The target is 6-carboxy-5,6,7,8-tetrahydropterin synthase from Myxococcia, possibly one domain of it: MESWCRWGRYGRSTGGEEFPGVFSMLRVTRSIHFSTSLRYWLGDLSEQENRKRFGQDADRHGHNYRLEITVQGEPDALTGMVINLAQIKEVAEREIMGRFDHKDLNHDTEYFVTIPPTPENFASLIFRLLDEALPEGLLNRVRLHQSSDLYVDVIRPDS

The starting design is a 92-residue minibinder: ETYDFKSDNELIEFVLSEIQELLFDPKKVESTETIDLGKYKLILTKSKDDKGNIFITAKVLDKDGKEYMTFNLVLDTNGIVTLTLYDYGPNQ

Here is the predicted structure of the unmutated complex.
């Protein structure tokens, strides 16, 4: 099944010369939404220590997250293929939606026993899970929106 | 004249082809056009800002006029293309 990733062979067939088909980089972002419940709680601290450290975040609450997944690459010279949008969606649905959507991050997952599910920690975990499931090097950025006013970026470091 | 998409992936590939054609069309610097796709309606908008960045929005509407999916493309002055797909589905 072919995907849209053939942007590397642009321009000449249309007769347009205003934009010679020179793209140094192609980034593609897909967005998904999911919701969790959670609290900020460390299993090795007492209840009093947790409530003092985290305040109201130590009470169970929820977030409606928007997750942006950005992949990045240059078009393959042989095929012109860069990015498979269907693969991004399939991976995100399996690895992120399957694990977290409609779940309690503390009780329904194994990841937040000794670290709290802050947007920073959650975004870092999401990046790792997606990076392991996507072709090597393809994942560029995860942006996790916890609200309209707050997001966290996890970005692949320059090599 | 009549479009019958067997999957969302077929619809996405069609829309991406339309976006690419519009992006490289030298006669359309800024435009809005609507394409009737049967079950869906596609609204394509191309614009350019003061710096020369090119923006394309492709909105796919269902039969009730609600957004089914939206594509945003930016070609910046450094030649980098950023494409974002918002996949709303039948209920939003």

The site centers on a target strand running from Met25 to Ser31, with loop aromatics (Trp7, Tyr10, Phe19, Phe23) and a helix bearing Leu85 and Lys89 nearby. The binder's fifth strand pairs with the target strand through backbone hydrogen bonds, while its first helix lies against the aromatics. All structures and binding effects here are inferred by computation, not observed.

## Round 1: four scattered positions

The swaps are N9D+F55Y+L83V+Y88N. Binder Asn9 grazes target Ala86, binder Leu83 makes backbone bonds with target Arg27 and Thr29, and binder Phe55 and Tyr88 have no steady partner.

The set is predicted to be harmless, and the baseline stands. Val83 keeps the strand bonds, which depend on the main chain. Binder Asn88 brushes target His33, and binder Leu75 loses its packing on target Phe23.

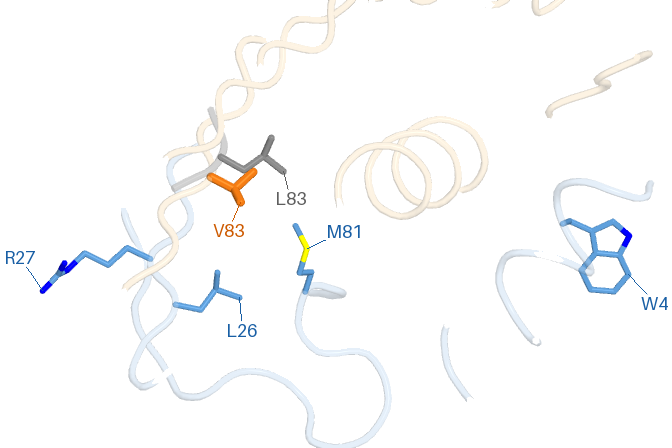
L83V near target Leu26 and Arg27, with the old side chain gray, the new one orange and target residues blue. These views use one predicted model apiece and draw its polar contacts as dashes; a bond that most other predictions lack is treated as absent in the text.

## Round 2: position 73

L73W replaces a leucine on the binder's fourth strand that rests on target Trp7.

Affinity is expected to stay about the same, so leucine remains. The tryptophan meets the same partner, and its extra surface apparently adds little.

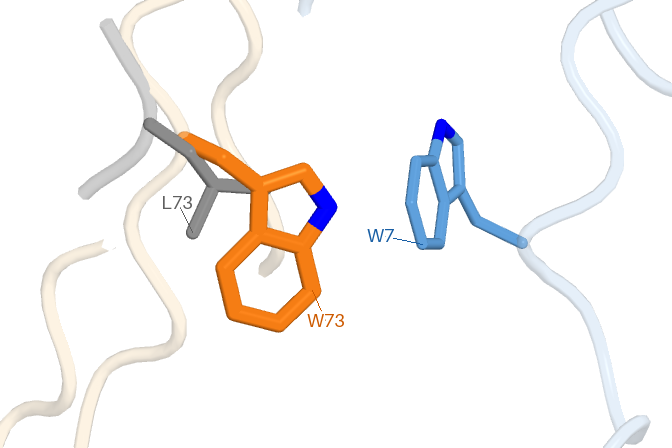
L73W beside target Trp7.

## Round 3: position 24

F24L alters a binder helix residue lying against target Tyr10, Phe19 and Phe23.

By the model, this variant is about as likely to bind, and it is not kept. Leucine holds only Tyr10; the contacts do not explain why losing the rest costs so little.

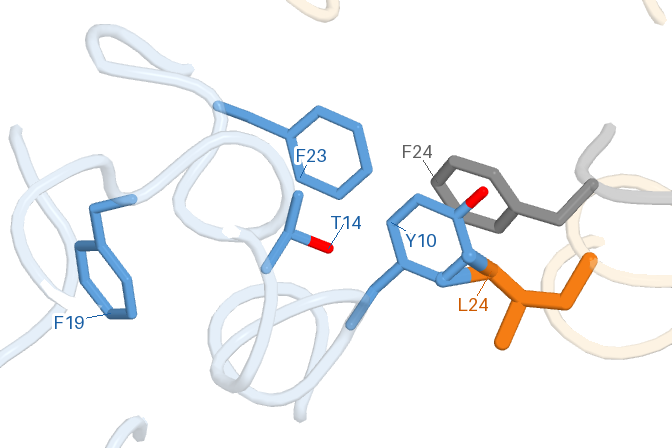
L24 in place of F24 (F24L), with target Tyr10, Phe19 and Phe23.

## Round 4: helix and pairing strand

Q20N+F24Y+L83R+D87E changes both interface elements. Binder Gln20 touches target Trp7 and Tyr10, and binder Phe24 sits among the aromatics. Binder Leu83 pairs with the target strand, and binder Asp87 forms salt bridges with target Arg30 and Lys89.

The combination is predicted to weaken binding greatly and is dropped. The model finds no reliable placement for the binder. An arginine at 83 may suit this already basic site poorly, but no single swap can be blamed.

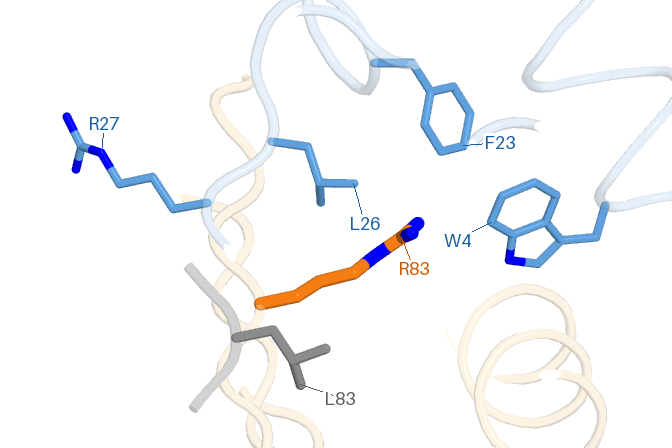
L83R with target Phe23, Leu26 and Arg27.

## Round 5: position 80

I80K swaps the isoleucine near the start of the pairing strand, which leans on target Met25.

This is expected to hurt, so Ile80 stays. The docking becomes uncertain, leaving no contacts to read. Lysine plausibly spoils a hydrophobic contact while bringing positive charge near target Arg27.

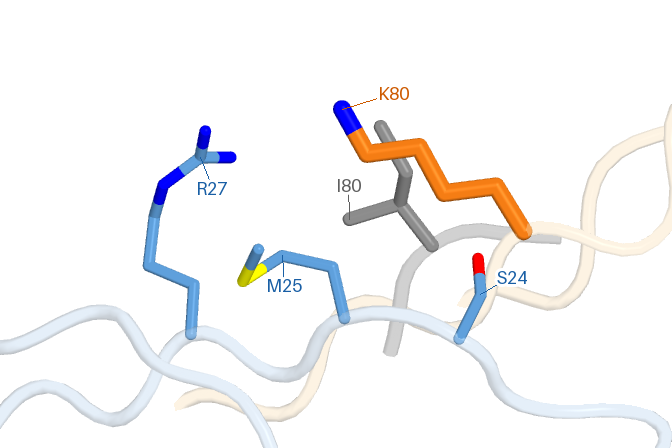
I80K near target Ser24, Met25 and Arg27.

## Round 6: position 12

I12E concerns a binder helix residue that only skims target Arg30 and Leu85.

A large gain in affinity is predicted, and this becomes the baseline. Glu12 forms salt bridges with target Arg30 and Lys89. Placing a carboxylate by these positive charges likely outweighs the packing lost between binder Leu75 and target Phe23, and between binder Tyr86 and target Ser31.

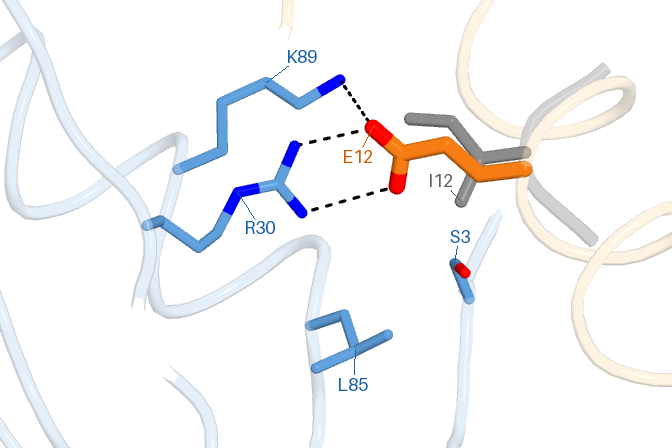
I12E with target Arg30, Leu85 and Lys89.

## Round 7: around the pairing strand

Next comes L73F+N78L+L83F+L85M. Binder Leu73 contacts target Trp7, and binder Asn78 lightly touches target Ser24. Binder Leu83 and Leu85 bond to the target backbone, with Leu83 also resting on target Val28.

The model makes this design far less likely to bind, and it is discarded. Yet the old contacts persist, Leu78 gains a backbone bond to target Ser24, and Met85 reaches target Ser31, Arg30 and Leu85. The contacts do not account for the loss, though crowding along the strand is possible.

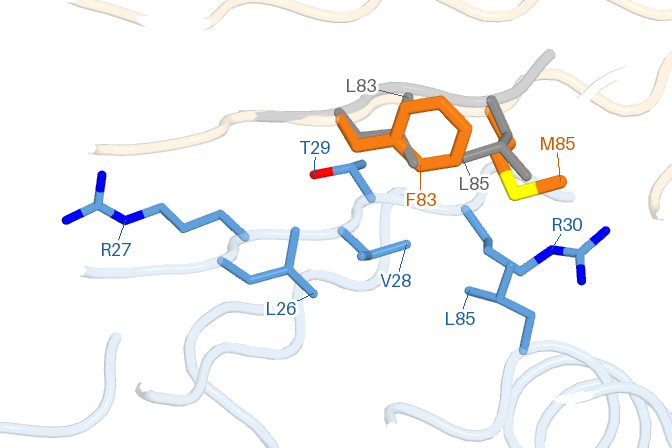
L83F and L85M along target Leu26 to Arg30, with target Leu85.

## Round 8: position 82

T82D changes a pairing-strand threonine in marginal contact with target Arg27.

The swap is predicted to strengthen binding and joins the baseline. Asp82 lies against Arg27 and forms a salt bridge with it, the likely source of the gain. Binder Gln20 also picks up a hydrogen bond to target Trp7.

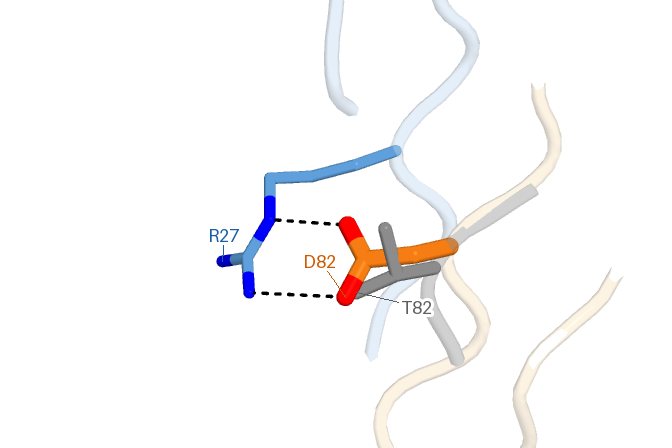
T82D beside target Arg27.

## Round 9: position 75

L75M replaces a fourth-strand leucine that now just brushes target Phe23.

Little change in affinity is expected, and the baseline holds. Methionine is similarly hydrophobic and just as peripheral, although binder Asn78 gains a backbone bond to target Ser24.

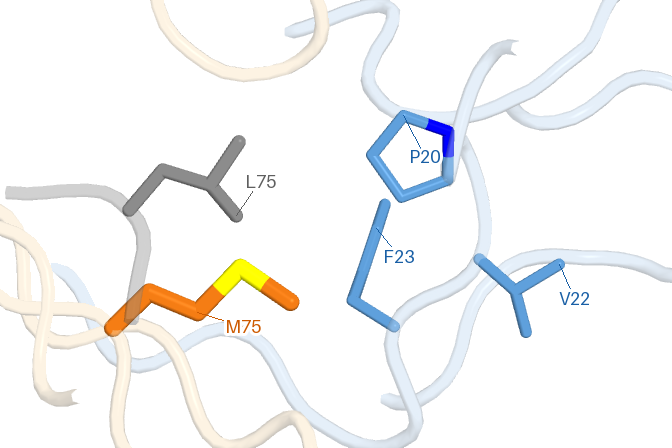
L75M near target Pro20, Val22 and Phe23.

## Round 10: position 20

Q20M removes the binder glutamine that both packs against and hydrogen-bonds to target Trp7.

This is predicted to be harmless but is not adopted. Methionine keeps the packing without the hydrogen bond, suggesting that the bond is dispensable.

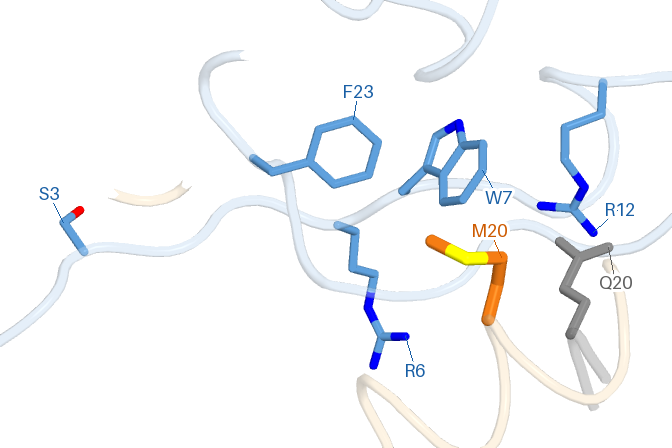
Q20M with target Trp7, Arg12 and Phe23.

## Round 11: position 82 again

D82W replaces the binder aspartate paired with target Arg27.

Affinity is expected to fall, so Asp82 is retained. Tryptophan still lies against the arginine but cannot form the salt bridge. With threonine also behind aspartate, charge appears to matter more here than contact area.

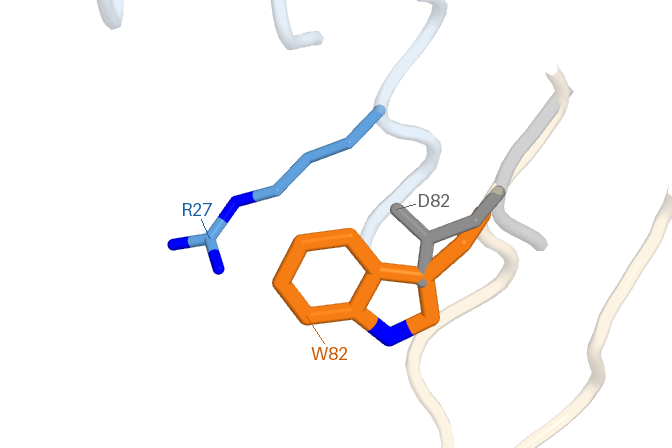
D82W beside target Arg27.

## Round 12: position 30

E30H alters a binder loop residue with no lasting target contact.

The swap is expected neither to help nor to hurt, and is left out. Histidine also stays clear of the target, which probably explains the indifference. Elsewhere, binder Leu16 settles against target Trp7.

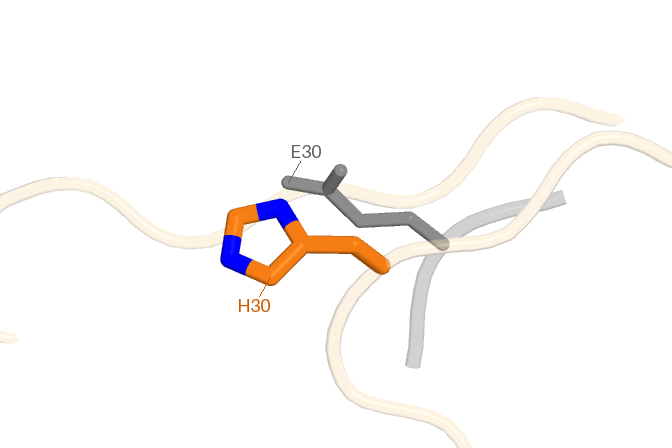
E30H, with no target residue close enough to draw.

## Round 13: mid-helix and position 75

The swaps are L16E+S17G+Q20M+L75M. Binder Leu16 rests on target Leu85, and binder Ser17 has no steady partner. Binder Gln20 engages target Trp7, while binder Leu75 grazes target Phe23.

Together they are predicted to enhance affinity, and all four enter the baseline. Glu16 packs against target Trp7 and Leu85, Gly17 brushes target Tyr10, and Met20 covers Trp7 and Tyr10. Met75 stays marginal, and binder Asn78 bonds to target Ser24. Since each methionine swap was neutral alone, the gain may come from L16E, S17G or the combination. Glu16 makes no salt bridge, though its charge may suit the basic surroundings.

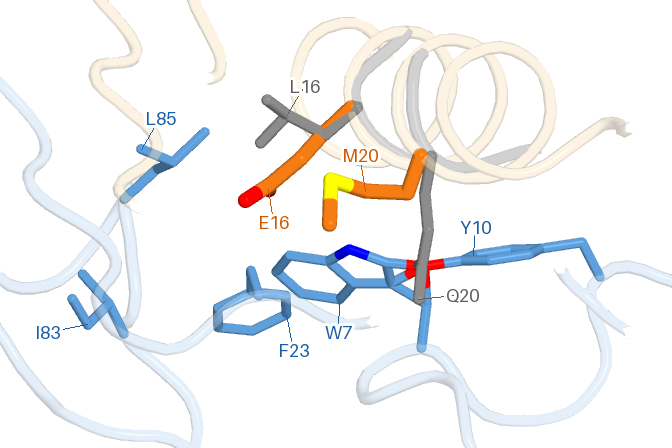
Q20M and L16E, with the old binder laid onto the new pose, near target Trp7, Tyr10, Phe23 and Leu85.

## Round 14: position 85

L85F enlarges the binder leucine that bonds to the backbone of target Thr29 and leans on target Arg30.

The change is predicted to be harmful and is rejected. Phenylalanine keeps both contacts, but binder Asn9 loses its hydrogen bond to target Lys89. The rigid ring may nudge the neighboring helix.

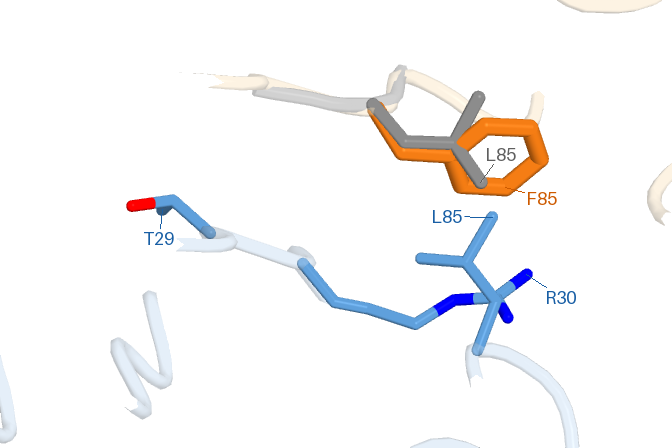
L85F with target Thr29, Arg30 and Leu85.

## Round 15: position 18 and the pairing strand

In E18D+I80S+L83M+D87S, binder Glu18 and Asp87 start with salt bridges to target Arg12 and Arg30, respectively. Binder Ile80 rests on target Met25, and binder Leu83 pairs with the strand and touches target Val28.

A large drop in affinity is expected, and the baseline is unchanged. Both salt bridges vanish, Ser80 only skims the target, and the binder shifts. Binder Glu12 also loses target Arg30, and hydrogen bonds from binder Asn9 and Gly79 disappear. New packing, including Met83 on target Trp7, apparently cannot compensate, though the swaps' separate effects are unknown.

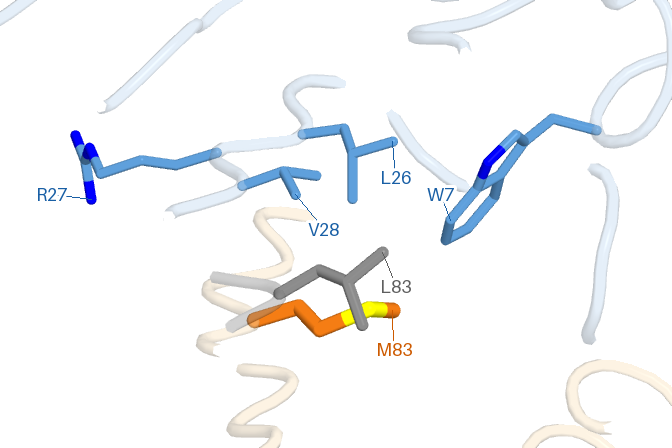
L83M with target Trp7, Leu26, Arg27 and Val28.

## The resulting design

The best design, from round 13, carries I12E+L16E+S17G+Q20M+L75M+T82D: ETYDFKSDNELEEFVEGEIMELLFDPKKVESTETIDLGKYKLILTKSKDDKGNIFITAKVLDKDGKEYMTFNLVMDTNGIVDLTLYDYGPNQ

It is far more likely to bind than the start, by the model, and its interface is confidently predicted.

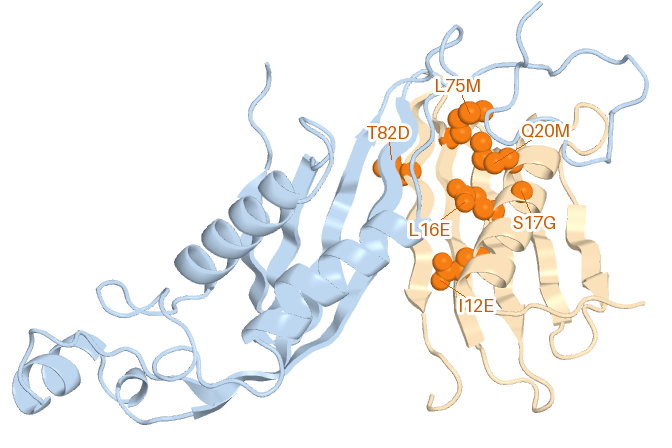
The final complex, target pale blue and binder pale orange, with side chains that differ from the start as orange spheres.

The predictions favor a paired strand supported by well-placed acids. Binder positions 79, 81, 83 and 85 supply backbone bonds along target Ser24 to Thr29. The clearest side-chain preferences are Glu12, facing target Arg30 and Lys89, and Asp82, facing target Arg27. Binder Glu18 and Asp87 add salt bridges to target Arg12 and Arg30, though neither was tested alone.

Nonpolar surface completes the modelled interface: binder Ile80 on target Met25, binder Val81 on target Phe23 and Leu26, and binder Met20 and Phe24 on the aromatic loops. Binder positions 20, 24, 73 and 75 tolerated the hydrophobic alternatives tried singly. The predictions argue against lysine at binder position 80, tryptophan at 82 and phenylalanine at 85, and suggest caution with any change that strips acids from this basic site.